The surface covered by the binder was a largely helical face of an RNA polymerase sigma-70 factor from Sphingobacteriaceae, where phenylalanine, leucine and isoleucine side chains lay among charged and polar ones. The binder was a 64-residue miniprotein of three helices.

Target sequence: MSSYSVLTDSELVVLLRGSNTAAYTQIYTRHWSALYRSAYNVLRDEAATLDVLQEVFAWIWSNRENFHVDNLRAYLYAAVRFKVANALREGKARSGFFTALEQISGHEPGFSDETLELKELKNVIAEFTRSLPEKAREVFRLSRYEQLSNKEIASRLDISEKTVENHMTSTLKKLRVTLSRLSAYMIFF

Starting binder sequence: MSDQKAILKFLSGVFYLLEVSGEKPITDEQKEEYYKMYDEMKANPDEITLEQLKDMIRFLASLM

In silico complex, binder last:
């Protein structure tokens, strides 16, 4: 019996439509690690990541007789991306990054038992938060939490792909300054 | 949520931006080191220490 590992994705999908469990297993084995890492990089939650992958592959098996795709890898990434976005929305926070920034930058006069180091870290992060234009925030949110490509973001916001790219690199440049300042603080003690 | 959890969420966003927009490619070894630190803090989020956050800040700064 020949190894299913030598078959192309297209060949495996044909066999899958015939309820071939070895073909299903090979699709799963071939693609699992990359899909898991992609989802985990966003969700940062092993259980949620496993749920997403389980849903994708369970659906494929359940619908195998009518499963037709030109590019299996592209389909799998798109399905995972869609499920990841749904999981983030169900988790209450559409933008955990900006929710955290709002909490940190919401400094009010008052007493606190926090250490001086923690207070200084929060102040540096708050300065970064105040420096972010609204459009740059929206580009970052769409990229991270809706998993849109730069082309998709450009279409959504009616701006060029170059402009999307510029927002991301400009944000990174500001973060570079912010992290350099944080590192300098930490050297002093 | 605690300030430590909020700072961790900020730092995870920094790593994401480095991955998608950074000029230097992040190696598999560097990703593994990041995830080791991140996962350790996520496993005990109410026990996140300032030293853990400082270690991650130093690591992220080294990637820039």

All structures and outcomes described here were computed by structure prediction, and none was measured experimentally. Substitutions always refer to the binder, and residues belonging to the target are identified as such.

## Candidate 1: Lys9Asp

Lys9Asp left predicted affinity essentially unchanged. In helix 1, Lys9 had rested against target Ala100, whereas the shorter aspartate only grazed that area, and Met1 lost its contacts. The lysine appeared dispensable, but the starting design was retained.

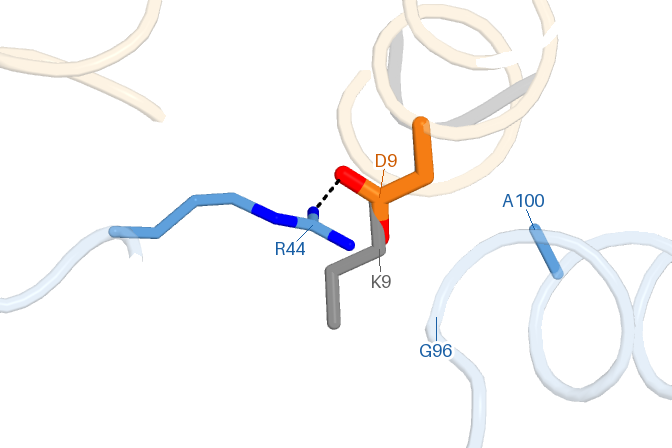
Lys9Asp is shown near target Arg44, Gly96 and Ala100, with the old side chain in gray, the new one in orange and target residues in blue. Here and below, any dashes link polar atoms that lie close in one sampled model; the text goes by what most predictions agree on, which may be fewer bonds.

## Candidate 2: Ala6Trp, Ile7Trp and Tyr16Leu

Together, Ala6Trp, Ile7Trp and Tyr16Leu sharply decreased predicted affinity and were discarded. Ala6 had fitted against target Ala100 and Ile104, Ile7 against target Ile125, and Tyr16 had hydrogen-bonded to target Ser143. The candidate could not be placed reliably on the target. The bulky tryptophans may have crowded a close-fitting helix face, although their effect could not be separated from that of Tyr16Leu.

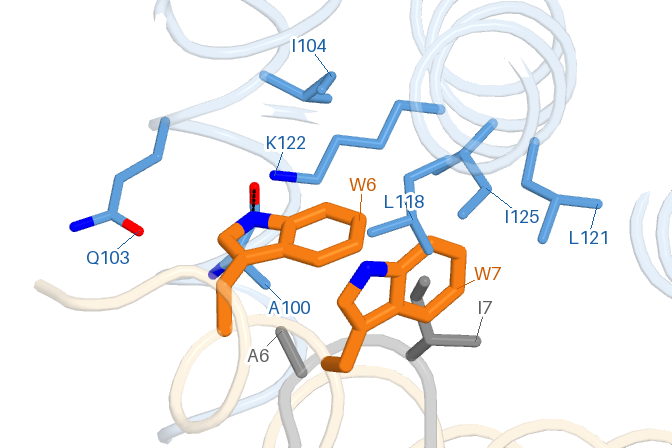
Ala6Trp and Ile7Trp are shown with target Ala100, Ile104, Lys122 and Ile125.

## Candidate 3: Ala61Pro

The Ala61Pro candidate scored below the starting design. Ala61, in helix 3, had lightly touched target Leu179 and Ser183, and proline kept only the latter contact, while contacts along helix 1 rearranged. Proline lacks the backbone amide hydrogen used in helical bonding, so distortion of the helix was a plausible cause.

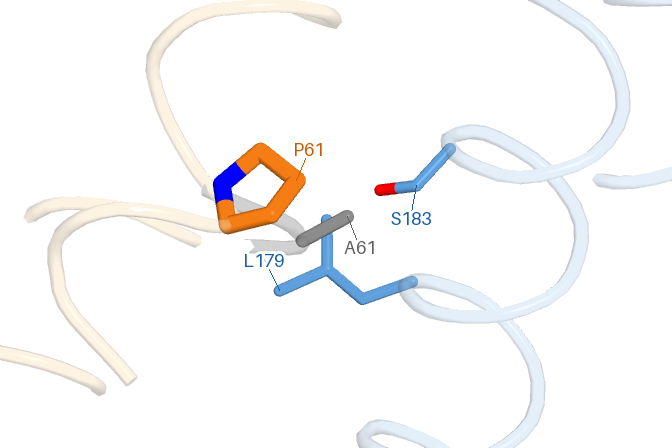
Ala61Pro is shown beside target Leu179 and Ser183.

## Candidate 4: Ser2Lys, Tyr16Glu and Glu19Ser

The predicted effect of Ser2Lys, Tyr16Glu and Glu19Ser was negative. Glu16 formed a salt bridge with target Arg144 but gave up the tyrosine's contacts with target Phe140 and Ser143, and Ser19 made no lasting contact. The binder's N-terminus also lost its backbone hydrogen bonds to target Gln103. The new charge pair apparently did not offset these losses.

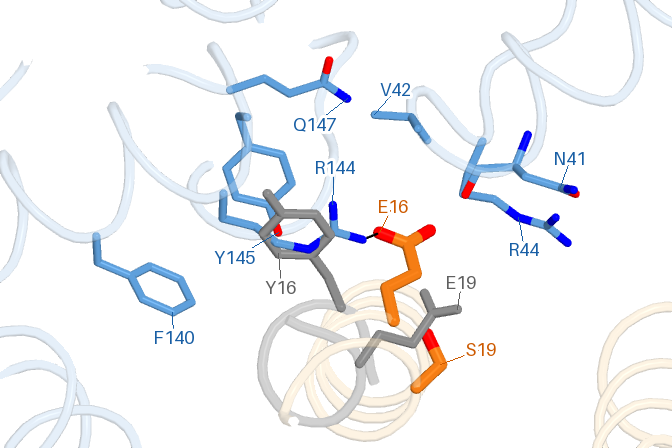
Tyr16Glu and Glu19Ser are shown among target Asn41, Arg44, Phe140 and Arg144.

## Candidate 5: Tyr35Phe, Leu60Ile and Met64Thr

With Tyr35Phe, Leu60Ile and Met64Thr, predicted affinity was lower, and the starting design remained the best design so far. In a shifted pose, Phe35 in helix 2 lacked the tyrosine's hydrogen bond to target Asn41 and its packing against target Arg37 and Tyr40. Ile60 settled against target Leu179, but the short Thr64 lost methionine's reach to target Leu175 and Arg176. Either loss could have contributed.

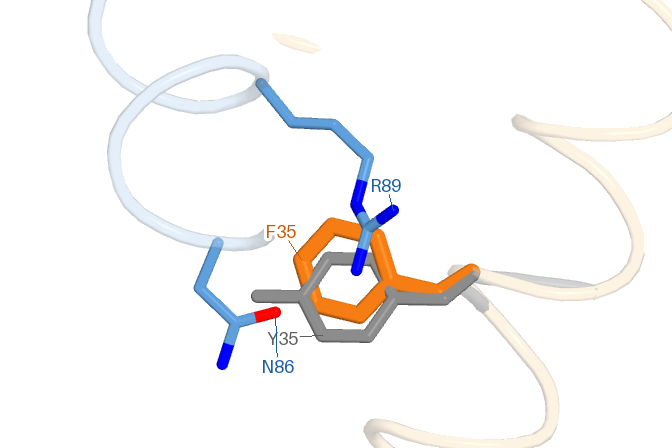
Tyr35Phe is shown near target Asn86 and Arg89, with the old binder laid onto the new pose.

## Candidate 6: Lys9Asp, Tyr16Gln and Leu17Glu

Predicted affinity increased with Lys9Asp, Tyr16Gln and Leu17Glu, and all three were carried forward. In helix 1, Leu17 had occupied a hydrophobic patch that included target Phe140, Leu172 and Leu175. Glutamate still lay against these residues and added a salt bridge with target Arg144, suiting a nonpolar site with a positive charge at its edge.

The pose shifted, bringing Asp9 against target Gly96 and helix 3 closer to target Leu179, Ser180 and Ser183, while Gln16 had no stable partner. Since Lys9Asp alone had been neutral, the salt bridge was an attractive explanation, but Leu17Glu was never tested separately.

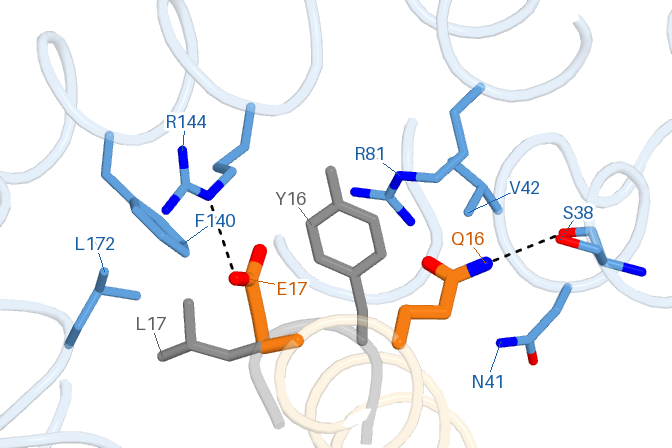
Leu17Glu and Tyr16Gln are shown with target Asn41, Phe140, Arg144 and Leu172.

## Candidate 7: Ala6Ser, Ile7Val and Tyr38Glu

The combination of Ala6Ser, Ile7Val and Tyr38Glu scored far below the best design so far. Ser6 lost alanine's contact with target Ala100 and hydrogen-bonded to target Gln103, which lost its bond to binder Asp3. Val7 still met target Ile125, and position 38 had no consistent partner before or after. A more polar, less well filled face on helix 1 may have been responsible, though these modest changes did not explain the size of the drop.

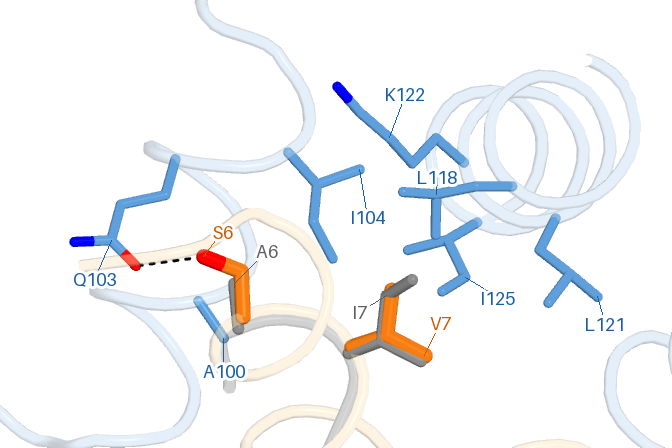
Ile7Val and Ala6Ser are shown beside target Ala100, Gln103, Ile104 and Ile125.

## Candidate 8: Lys5Glu, Gln16Tyr and Lys31Phe

Lys5Glu, Gln16Tyr and Lys31Phe had a neutral predicted effect and were not adopted. None of the replaced residues had held a stable contact. Tyr16 now met target Ala85, Phe31 and Glu19 engaged target Arg81, and Glu5 remained free. Additional contacts were therefore not in themselves a sign of improvement.

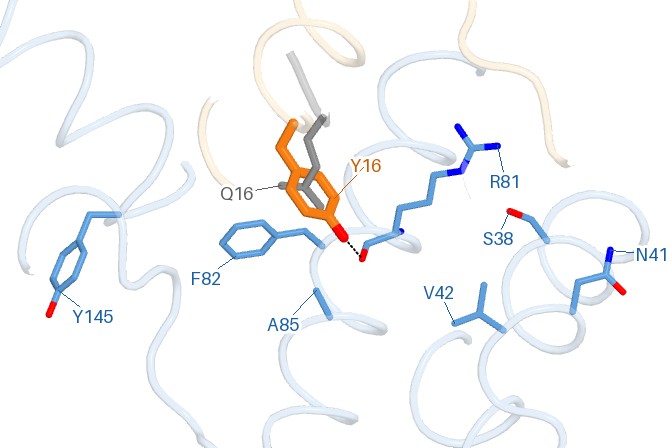
Gln16Tyr is shown near target Arg81, Phe82 and Ala85.

## Candidate 9: Val20Ile

The Val20Ile candidate scored about level with the best design so far, which was retained. Val20 had made no persistent contact, and isoleucine merely brushed target Arg144, so the added carbon probably buried little surface.

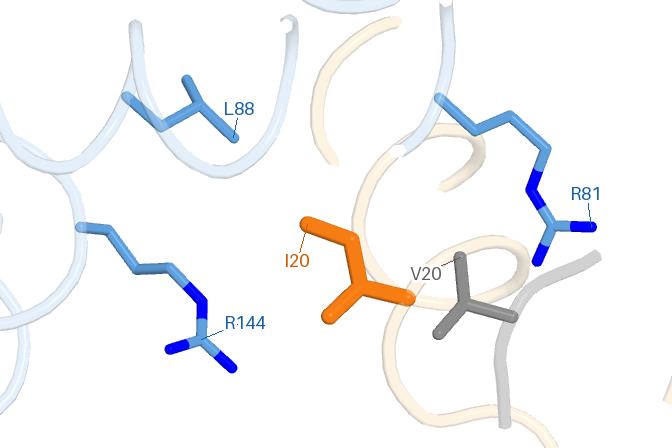
Val20Ile is shown with target Arg81, Leu88 and Arg144.

## Candidate 10: Val14Phe

Val14Phe was expected to reduce affinity. Val14, in helix 1, had sat against target Leu175, and the aromatic ring extended to target Arg176 and Leu179 as well. The added contacts did not account for the decline, although the ring may have been too bulky for a comfortable fit.

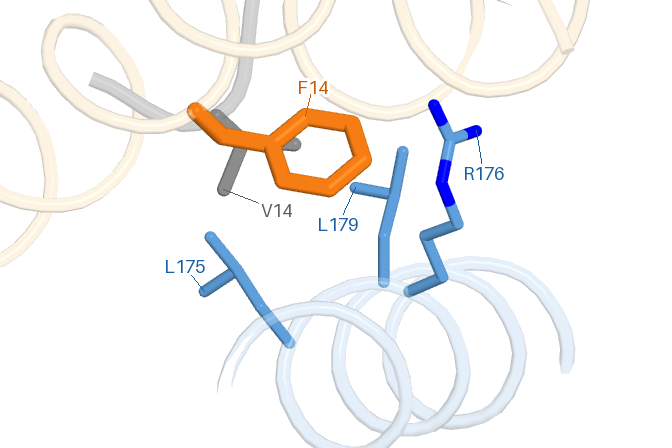
Val14Phe is shown against target Leu175, Arg176 and Leu179.

## Candidate 11: Lys42Asn

The predicted effect of Lys42Asn was positive, and the substitution was kept. Lys42, in helix 2, had lacked a stable partner, whereas asparagine lay against target Asn41 and hydrogen-bonded to it. A short, neutral amide probably suited this polar region better than a positive charge, given the nearby target Arg37 and Arg44.

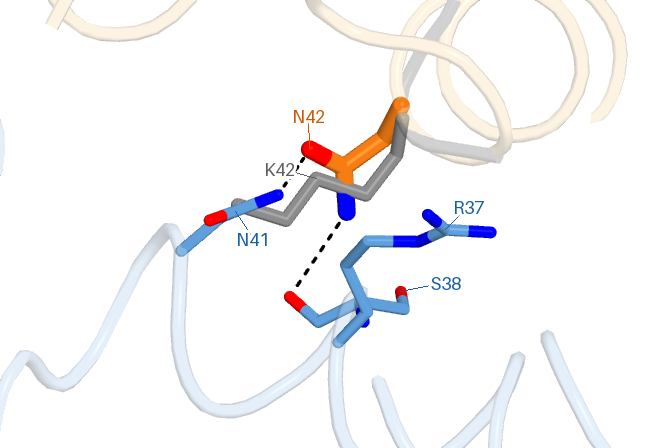
Lys42Asn is shown near target Arg37, Ser38 and Asn41, with the old binder superimposed on the new pose.

## Candidate 12: Tyr35Lys

Predicted affinity decreased with Tyr35Lys. By this stage Tyr35 only skimmed target Ala78 and Arg81. The pose moved and the lysine lay close to target Arg89, suggesting that repulsion between like charges contributed.

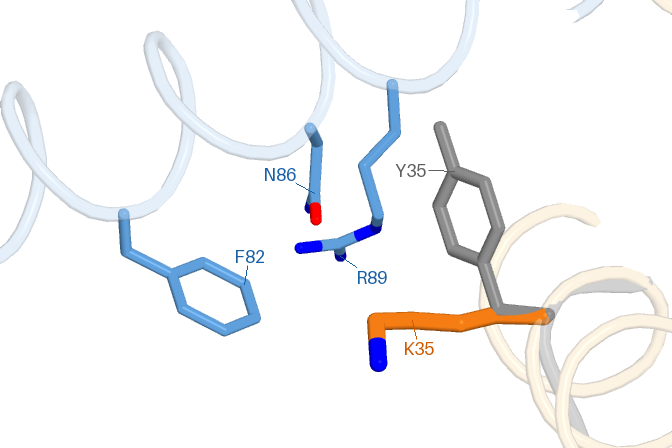
Tyr35Lys is shown near target Phe82, Asn86 and Arg89, with the old binder overlaid on the new pose.

## Candidate 13: Gly13Asp, Glu23Asp and Leu50Ile

Gly13Asp, Glu23Asp and Leu50Ile gave a much lower predicted affinity. Where Gly13 had scarcely met target Phe97, aspartate pressed against it and formed a salt bridge with target Arg144, while binder Phe10 lost its own contact with target Phe97. Asp23, in a loop, only grazed target Arg176, and Ile50 added target Leu118 to an existing contact with target Glu117. A carboxylate intruding on the aromatic packing was a possible cause, though it was not isolated.

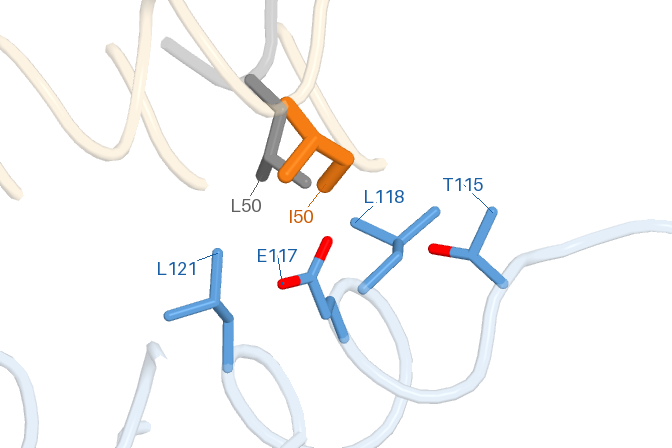
Leu50Ile is shown with target Thr115, Glu117, Leu118 and Leu121.

## Candidate 14: Glu23Asp, Tyr38Glu and Ala43Lys

Glu23Asp, Tyr38Glu and Ala43Lys were together expected to enhance affinity, and this became the best design so far. Tyr38, in helix 2, had only brushed target Asn41, but glutamate formed a salt bridge with target Arg44. Positions 23 and 43 remained without stable contacts. In helix 1, Asp9 also reached target Arg44, Lys5 hydrogen-bonded to target Tyr40, and Gln4 met target Leu118.

Charge pairing around that arginine was the likeliest explanation, though no single substitution could be credited. Tyr38Glu and Glu23Asp had each appeared in a much poorer candidate, showing how risky it is to judge a substitution by its group.

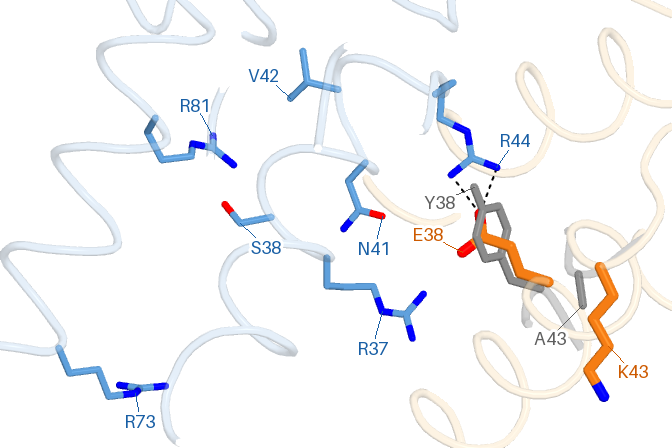
Tyr38Glu and Ala43Lys are shown with target Arg37, Asn41 and Arg44.

## Candidate 15: Ser2Trp, Asp3Asn and Ile57Leu

The predicted effect of Ser2Trp, Asp3Asn and Ile57Leu was strongly negative. As the pose shifted, Trp2 spread over target Gln103, Ile104 and His107, but the backbone hydrogen bonds to target Gln103 disappeared. Neutral Asn3 lost aspartate's salt bridge with target Lys122 and its hydrogen bonds to target Gln103 and His107. Leu57 kept most of isoleucine's packing, which pointed tentatively to the disrupted polar network at the N-terminus.

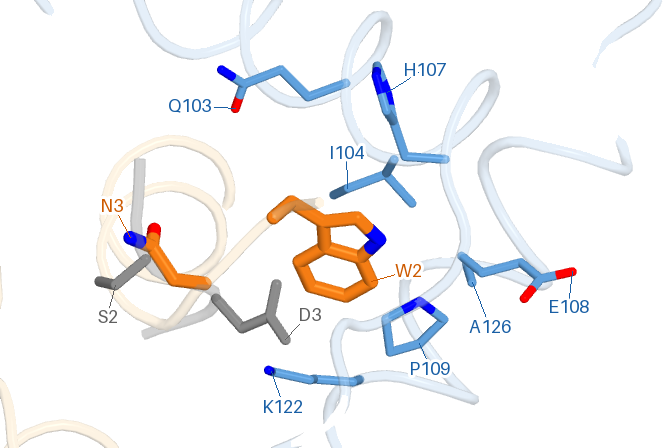
Ser2Trp and Asp3Asn are shown near target Gln103, His107 and Lys122, with the old binder laid onto the new pose.

## Candidate 16: Met64Leu

With Met64Leu, the candidate scored below the best design so far. The C-terminal methionine had lain against target Leu179 and Ser180, and leucine exchanged the latter for target Arg176. The recently gained contacts of binder Gln4, Lys5 and Asp9 were also lost. A flexible, unbranched side chain may have allowed the whole binder to seat better.

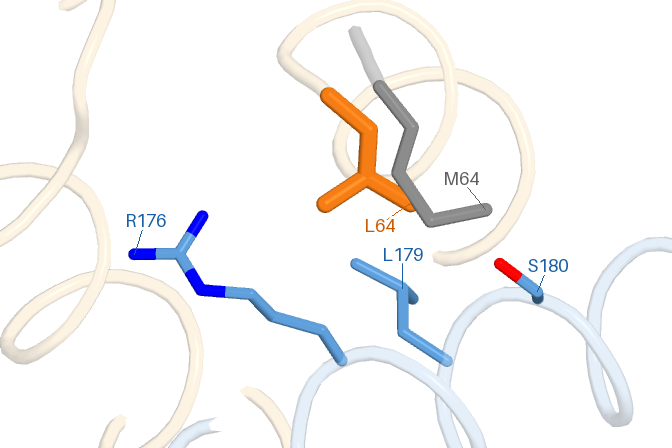
Met64Leu is shown beside target Arg176, Leu179 and Ser180.

## Candidate 17: Leu8Phe, Phe10Met and Asp39Thr

Predicted affinity decreased steeply with Leu8Phe, Phe10Met and Asp39Thr. Phe10 had nestled among target Phe97, Leu101, Ile125, Phe128, Leu175 and Thr178, of which methionine retained only Phe97 and Ile125. Thr39 lost aspartate's salt bridge with target Arg37, while position 8 remained marginal. An underfilled hydrophobic pocket and the missing charge pair could both have contributed.

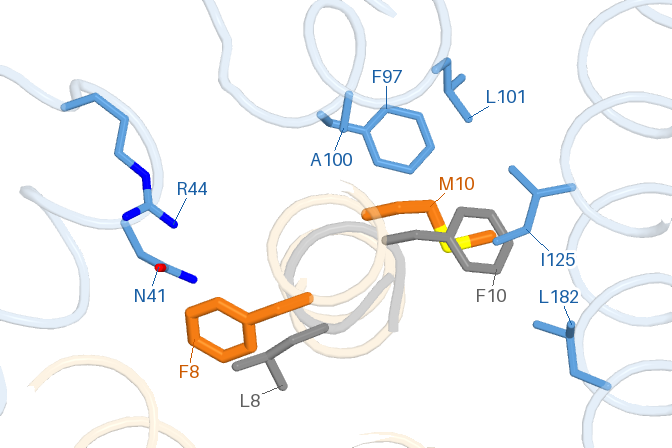
Phe10Met and Leu8Phe are shown with target Arg44, Phe97, Leu101 and Ile125.

## The final design and the target's preferences

Candidate 14 was the best design overall, with a predicted affinity far higher than that of the start and a confidently modelled interface. It carried Lys9Asp, Tyr16Gln, Leu17Glu, Glu23Asp, Tyr38Glu, Lys42Asn and Ala43Lys.

Final binder sequence: MSDQKAILDFLSGVFQELEVSGDKPITDEQKEEYYKMEDEMNKNPDEITLEQLKDMIRFLASLM

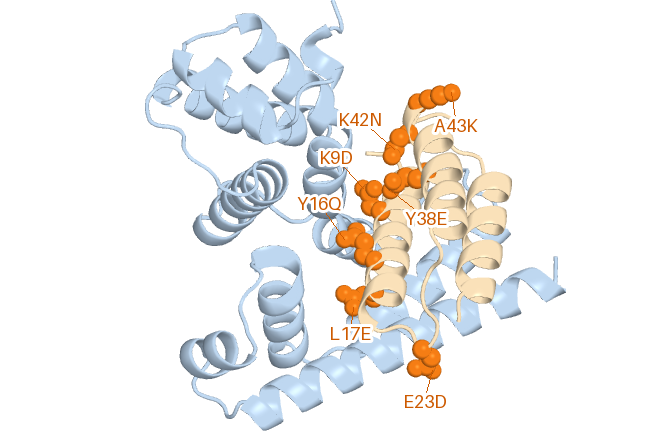
The whole final complex is shown with the target in pale blue, the binder in pale orange and the side chains that differ from the start as orange spheres.

The predictions favored a closely fitted hydrophobic face on helix 1: a small residue at position 6, aliphatic side chains at 7 and 14, and an aromatic ring at 10 in the pocket around target Phe97 and Ile125. Binder Ile57 and Met64 extended this packing to target Leu121, Leu179 and Leu182.

Around that core, they favored acidic side chains facing the target's positive charges. In the final model, Asp3 paired with target Lys122, Glu17 with target Arg144, Asp9 and Glu38 with target Arg44, and Asp39 with target Arg37. A neutral amide suited position 42, where it now hydrogen-bonded to target Tyr40. Many of these preferences were inferred from grouped substitutions and remained tentative.

Single substitutions argued against an aromatic ring at 14, lysine at 35, proline at 61 and leucine at 64. With less certainty, the predictions also disfavored bulky residues at 2, 6 and 7, aspartate at 13, and removal of either the charge at 3 or the ring at 10. Overall, they favored new salt bridges where the hydrophobic core and the N-terminal hydrogen bonds stayed intact.